# Mutating a minibinder against a dioxygenase beta subunit

The starting design was a helical minibinder of 67 residues, set against the beta subunit of an aromatic-ring-hydroxylating dioxygenase from Acidimicrobiia.

Target sequence: MDAPAASVLDDRLYQRLVELAAPDGAERGPGRPDLRPAVEQALHHEARLLDERLYRAWLDRFTQDCVYWIPLDPTADPRTRVSYLLDDRRRMEDRIGLLETGWAHAQEPPSRTCRIVSNVEAWPLGDGDTLARCSTVVWEYRKDRLTPFASRNDYVLASLGENWSVRFKIVRLVDSRSDVRKFSFVL

Starting design: SEEDEDEIISEEDMDAALNVVFLYFGLKFYKIVYKKRDKITRRELYKLMKEWGATDEHIEVMKRLLQ

Predicted complex (target, then binder):
Amino acid sequence: MDAPAASVLDDRLYQRLVELAAPDGAERGPGRPDLRPAVEQALHHEARLLDERLYRAWLDRFTQDCVYWIPLDPTADPRTRVSYLLDDRRRMEDRIGLLETGWAHAQEPPSRTCRIVSNVEAWPLGDGDTLARCSTVVWEYRKDRLTPFASRNDYVLASLGENWSVRFKIVRLVDSRSDVRKFSFVL
Amino acid sequence: SEEDEDEIISEEDMDAALNVVFLYFGLKFYKIVYKKRDKITRRELYKLMKEWGATDEHIEVMKRLLQ
Repeated sequence: MDAPAASVLDDRLYQRLVELAAPDGAERGPGRPDLRPAVEQALHHEARLLDERLYRAWLDRFTQDCVYWIPLDPTADPRTRVSYLLDDRRRMEDRIGLLETGWAHAQEPPSRTCRIVSNVEAWPLGDGDTLARCSTVVWEYRKDRLTPFASRNDYVLASLGENWSVRFKIVRLVDSRSDVRKFSFVL
Repeated sequence: SEEDEDEIISEEDMDAALNVVFLYFGLKFYKIVYKKRDKITRRELYKLMKEWGATDEHIEVMKRLLQ
């Protein structure tokens, strides 16, 4: 069936996203200070991979059961409402393949980016994964324009340290629900 | 605006449109739009998307993207 990709999630993945989005209004409290250095190391490494356009190395940090989600409306159900991006591993492979093979000629010249990651907090999850949250600003330079993309990001990290890996990445642009943003780089 | 739907999609807008086409419909349909990238109008793109099963919401998001 050639239905739009909004139905990528099965119920299990949806329940994991609900856990990430927020408890039922309860304030989560401050993150664990002992987890922050390792999480910062992973997020800074990710930022460098993306700014250096090392897309294959970046994708290699995602697990086989990963989800990458950039909502248009972060309060809406991603199973039925459209998103900027809602990828499982297979769709991420296809996306990176397009970037590597030159099928993305409409993206010339490529964006140059500088991303700043800050406000990092982390919590252990009950299954051994780590929830990480941060603020990110990606400055994009393209065709003589310098444009910021500010977001609040959630990650579920399946491993930390030198072999850090990502199970979920959610990028919540601060201007979601306003205008639809145009971007030609990986957030 | 709707009055601009007969204009050929700009290069910058085409980058964004192709990303959304890939998201909604996958690689096959991305390649179809890509082959037409220098001559397709917004009206023609919306027509193709509808033929491929896009909902009204998908079309509205694309319209907002290309304003």

All structures and binding effects here were computed, so experiments might tell a different story.

On the binder's second helix, D13 and D15 formed salt bridges with target K182 and R142, while F22 lay against target D94, R95 and L98, and L23 against target Y84 and L85. The third helix covered target L98 and W103. On the fifth, E57 paired with target R81, and V61, R64 and L65 together met target L72, V82 and V180.

## Y24V and E57Y

This mutant was predicted to bind about as well as the start, which remained the running best. Binder position 24 traded target V82 for P4 and kept its backbone hydrogen bond with target A5. Binder Y57 lost the salt bridge to target R81 but still touched that residue, and it hydrogen-bonded to the backbone of target V82. Either mutation could have masked the other's effect.

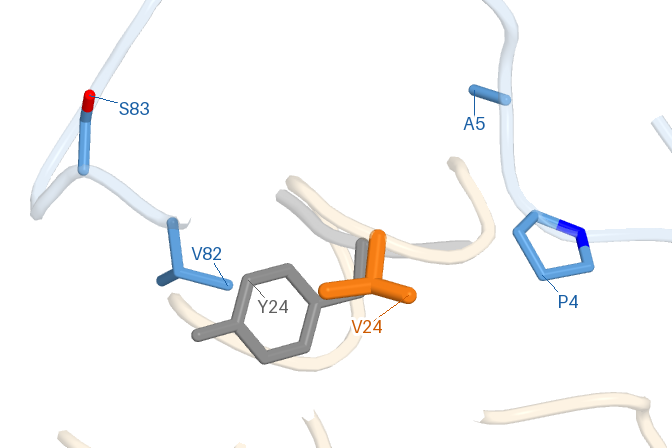
Y24V, with the old side chain in gray, the new one in orange, and target P4, A5, V82 and S83 in blue. Each close-up shows one of several predicted models, with close polar atoms joined by dashes; the text follows the consensus of the predictions, so the two can differ.

## L23N

With L23N, the design was predicted to bind far better and became the running best. Like leucine, asparagine rested on target Y84 and L85 and kept the backbone hydrogen bond to target R91. It also hydrogen-bonded to target R95 and the Y84 backbone. An amide can both donate and accept hydrogen bonds, so it probably satisfied polar groups that leucine could only cover.

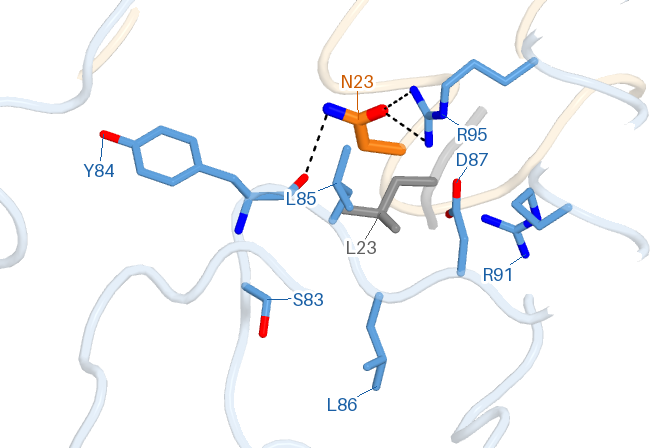
L23N among target Y84, L85, R91 and R95.

## G26E

Predicted binding hardly moved with G26E, and glycine stayed. This binder loop residue had only grazed target R91. Glutamate formed a salt bridge with target R90 but also sat near the negative target D94, so attraction and repulsion may have cancelled.

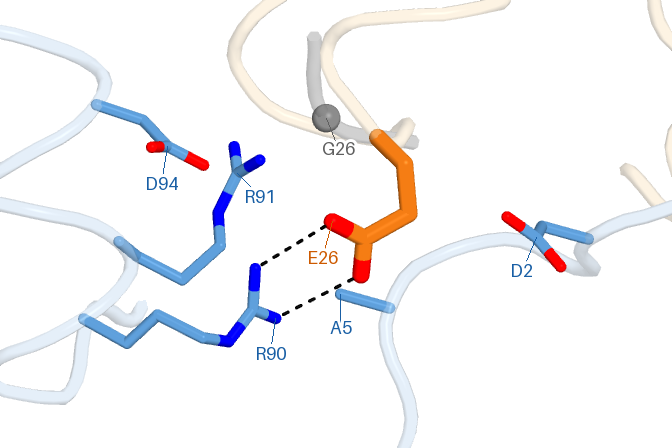
G26E near target R90, R91 and D94.

## K31Y

The K31Y mutant was predicted to bind much like the running best and was set aside. On the third helix, lysine already leaned on target W103. Tyrosine reached target L98 as well, but the broader contact brought no evident benefit.

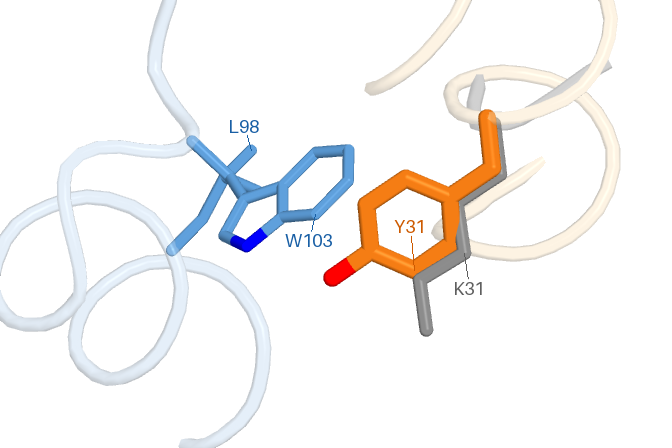
K31Y beside target L98 and W103.

## R64K

R64K left predicted binding essentially unchanged and was not kept. Lysine preserved the fifth helix's contact with target V180 but lost arginine's hydrogen bond to the backbone of target S178, suggesting that this bond contributed little.

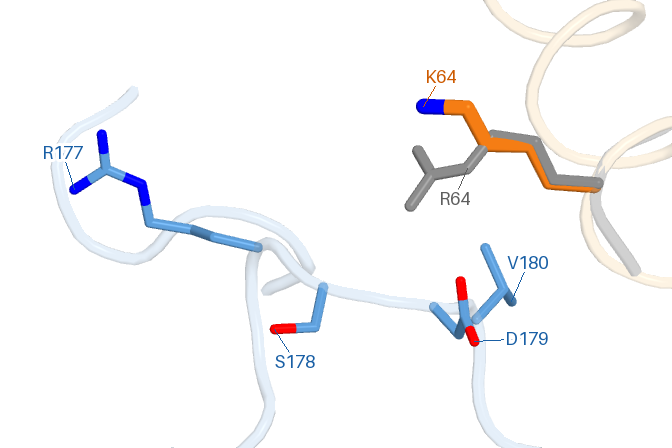
R64K with target S178, D179 and V180.

## D15E and Y24Q

Together, these mutations gave a design predicted to bind far better, and both joined N23 in the running best. Binder E15 kept aspartate's contacts with target A106 and R142 and added a salt bridge to target K143, plausibly through its longer reach. At binder position 24, tyrosine had rested on target V82, whereas glutamine only brushed that area. Elsewhere, binder D13 lost its salt bridge to target K182. The new charge pair, the removal of a bulky ring, or both could explain the gain.

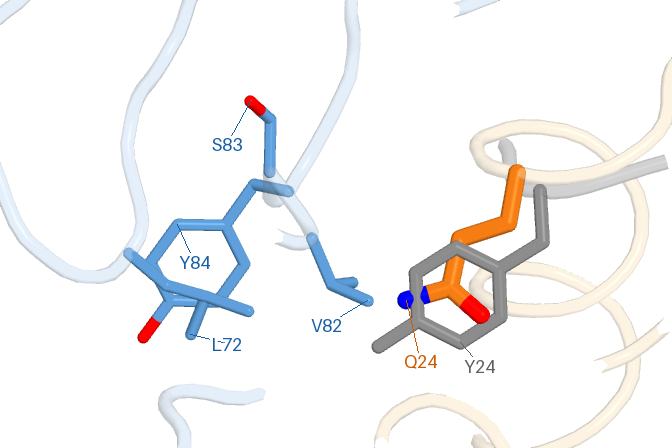
Y24Q near target V82, S83 and Y84.

## V20L and L27E

This pair was predicted to bind no better or worse, and neither mutation was retained. Binder V20 had no consistent contact, and leucine scarcely reached target Y84. Binder E27 gave up leucine's packing against target D94 and L98 and put a like charge near D94. New contacts elsewhere, including a restored salt bridge from binder D13 to target K182, may have compensated.

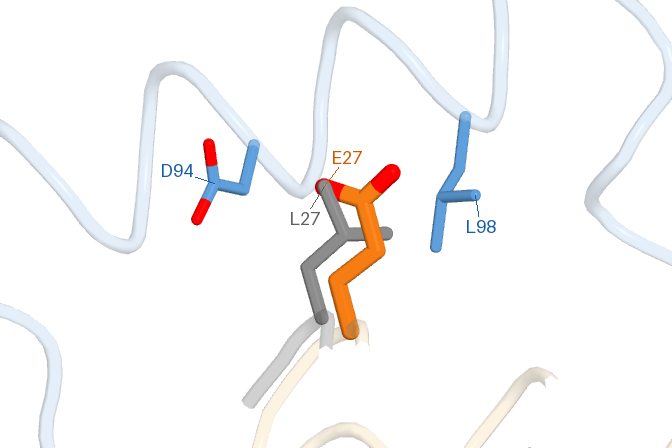
L27E beside target D94 and L98.

## Y34F

Y34F made no appreciable difference to predicted binding, so tyrosine remained. Both rings lay against target W103 and H105, which suggests that the hydroxyl was dispensable at this third-helix position.

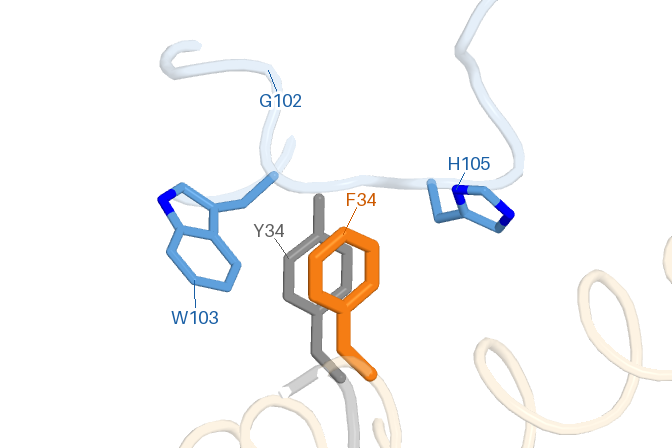
Y34F with target G102, W103 and H105.

## L27I

The L27I mutant was predicted to bind on a par with the running best and was not adopted. Isoleucine branches closer to the backbone than leucine, yet it met the same target residues, D94 and L98. The site apparently accepted either shape.

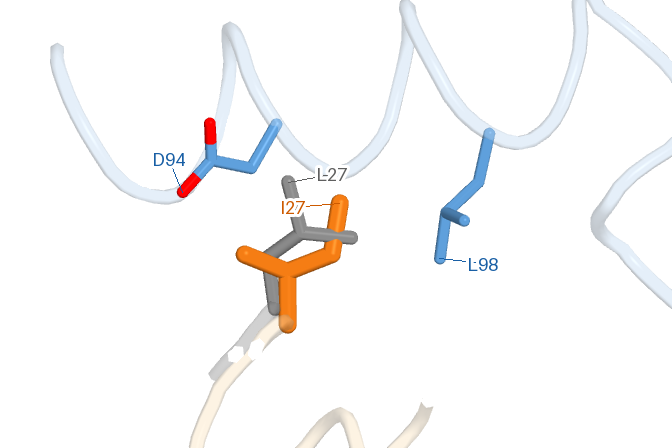
L27I next to target D94 and L98.

## E15F and H58V

This mutant was predicted to bind far worse and was dropped. Binder F15 still touched target A106, but its uncharged ring could not replace the salt bridges to target R142 and K143. On the fifth helix, the smaller V58 nearly lost histidine's contact with target V82. The missing charge pairs are a plausible cause, though neither mutation was tested alone.

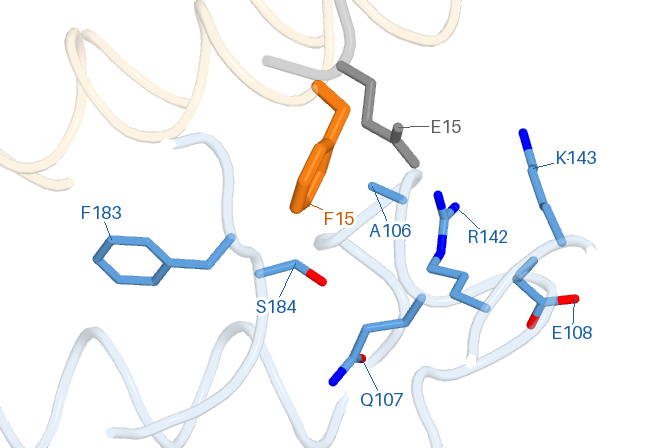
E15F near target A106, R142 and K143.

## R64K in the E15 and Q24 background

Once more, R64K was predicted to bind about equally well, and arginine stayed. Lysine again held on to target V180 while losing the hydrogen bond to the target S178 backbone, supporting the view that this bond was optional.

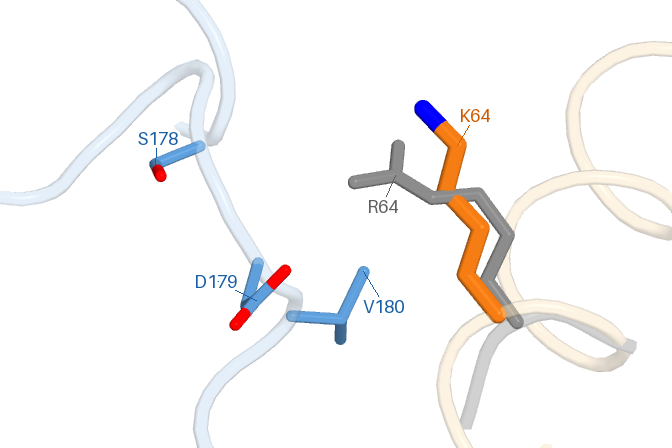
R64K alongside target S178, D179 and V180.

## E57Y

On its own, E57Y was predicted to bind far worse, so glutamate was retained. Tyrosine still lay against target R81 and V82 but lost both the R81 salt bridge and the hydrogen bond to the V82 backbone. Binder V61 also slipped off target V180.

When paired with Y24V in the starting design, this tyrosine had made that backbone bond, and predicted binding had held. Losing both polar contacts may therefore be what hurt here, although the two backgrounds also differed.

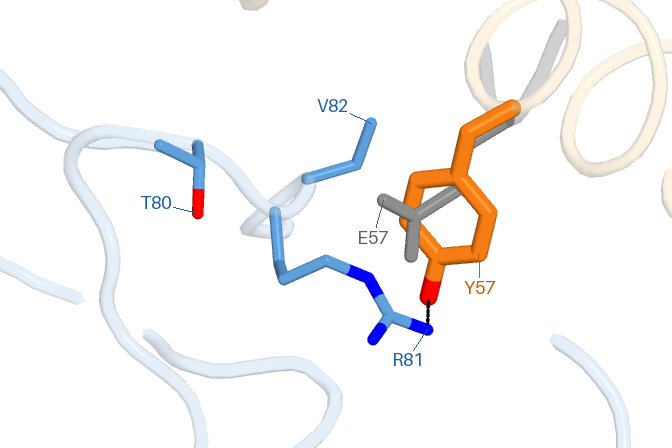
E57Y with target T80, R81 and V82.

## V61F

Predicted binding stayed level with V61F, which was not carried forward. Valine touched target L72 and V180, and phenylalanine extended to target V82 and Y84 too, while binder K31 lost contact with target W103. There seemed to be room for a ring here, but no net reward for filling it.

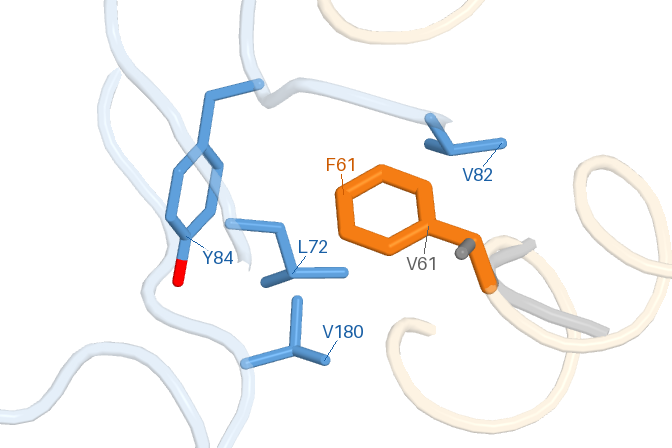
V61F among target L72, V82, Y84 and V180.

## Q24N and L27I

The double mutant was predicted to bind about the same, leaving the running best in place. Like glutamine, binder N24 only skimmed the target around V82 to Y84. Binder I27 kept the packing against target D94 and L98 and added a hydrogen bond from its backbone to target D2. Both mutations were conservative, which may explain the flat result.

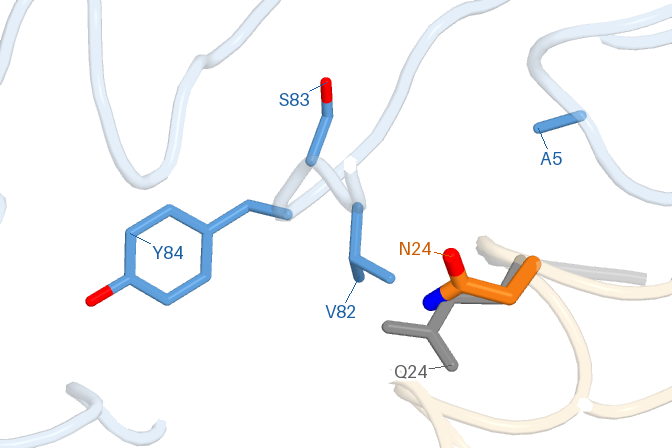
Q24N near target A5, V82, S83 and Y84.

## N23D and Q24M

With these mutations the design was predicted to bind far worse, and both were discarded. Binder D23 turned the hydrogen bond with target R95 into a salt bridge but lost contact with target L85, while binder M24 made only glancing contacts, as glutamine had. Binder E15 also lost target K143, and binder N19 lost target S184.

Aspartate lacks asparagine's side-chain donor and is costlier to remove from water, so it may have suited this site poorly despite the salt bridge. Methionine's share of the loss could not be separated.

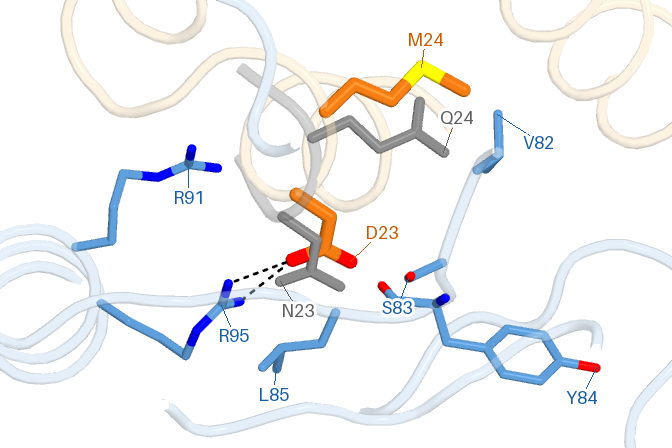
N23D and Q24M with target Y84, L85, R91 and R95.

## E57I

E57I was predicted to bind far worse and was not kept. Isoleucine touched only target V82, losing the hydrogen bond to its backbone and all contact with target R81. Binder E15 also lost its salt bridge to target K143. As with E57Y alone, packing seemed a poor substitute for glutamate's polar contacts.

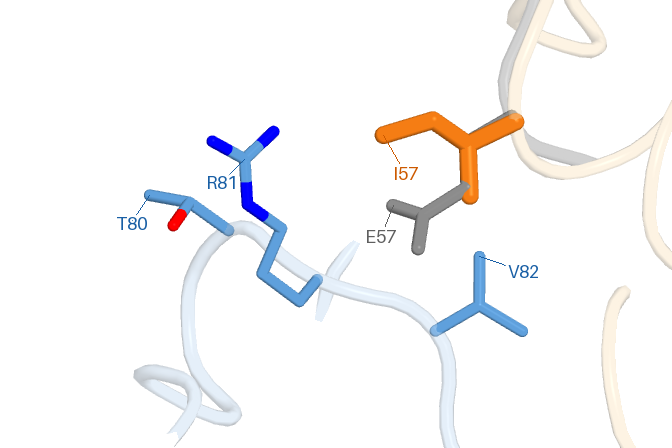
E57I beside target T80, R81 and V82.

## V20F

The V20F mutant was predicted to bind better and became the running best. Valine had made no lasting contact from this spot on the second helix, whereas phenylalanine settled against target V82. Binder E11 and L18 also engaged target H105, and binder D13 regained target K182. The ring probably spanned a gap that valine could not, and that leucine, tried alongside L27E, had hardly crossed.

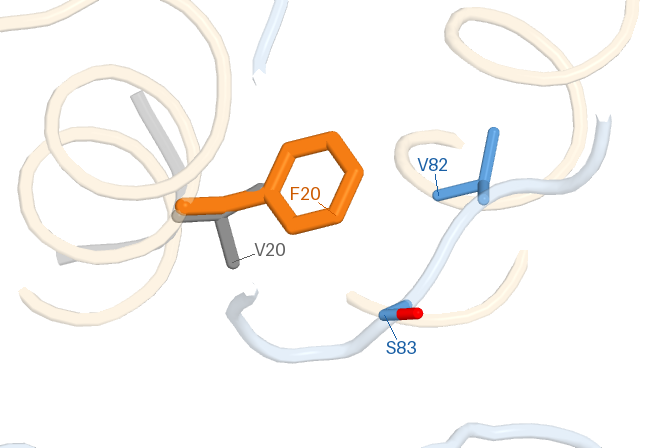
V20F with target V82 and S83.

## The design carrying D15E, V20F, L23N and Y24Q

The best design overall combined these four second-helix mutations. It was predicted to bind far better than the start, with a confidently modelled interface.

Final design: SEEDEDEIISEEDMEAALNFVFNQFGLKFYKIVYKKRDKITRRELYKLMKEWGATDEHIEVMKRLLQ

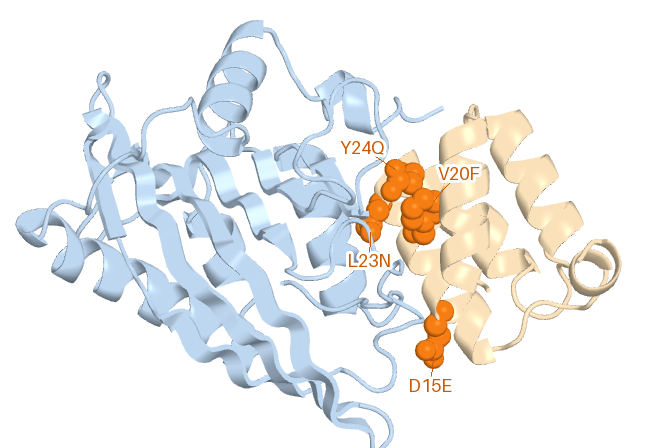
The whole final complex, with the target in pale blue, the binder in pale orange and the side chains that differ from the start as orange spheres.

## What this target wants from a binder

The predictions favored a second helix that matched a mixed polar and nonpolar surface. Binder position 23 did best with asparagine, hydrogen-bonding to target R95 and the Y84 backbone, and position 20 with an aromatic ring reaching target V82. Glutamate at 15, facing target R142 and K143, was favored jointly with glutamine at 24, which in the final model bonded to the backbone of target S83 and Y84.

On the fifth helix, the predictions favored glutamate at 57, opposite target R81. Other binder positions were more tolerant: leucine or isoleucine at 27, tyrosine or phenylalanine at 34, valine or phenylalanine at 61, and arginine or lysine at 64. Binder F22 and Y30 covered target L98 but were never varied.

The models argued against replacing E57 alone with tyrosine or isoleucine, and against the pairs E15F with H58V and N23D with Q24M. Larger rings at binder positions 31 and 61, which already touched the target, added contact without improving predicted binding.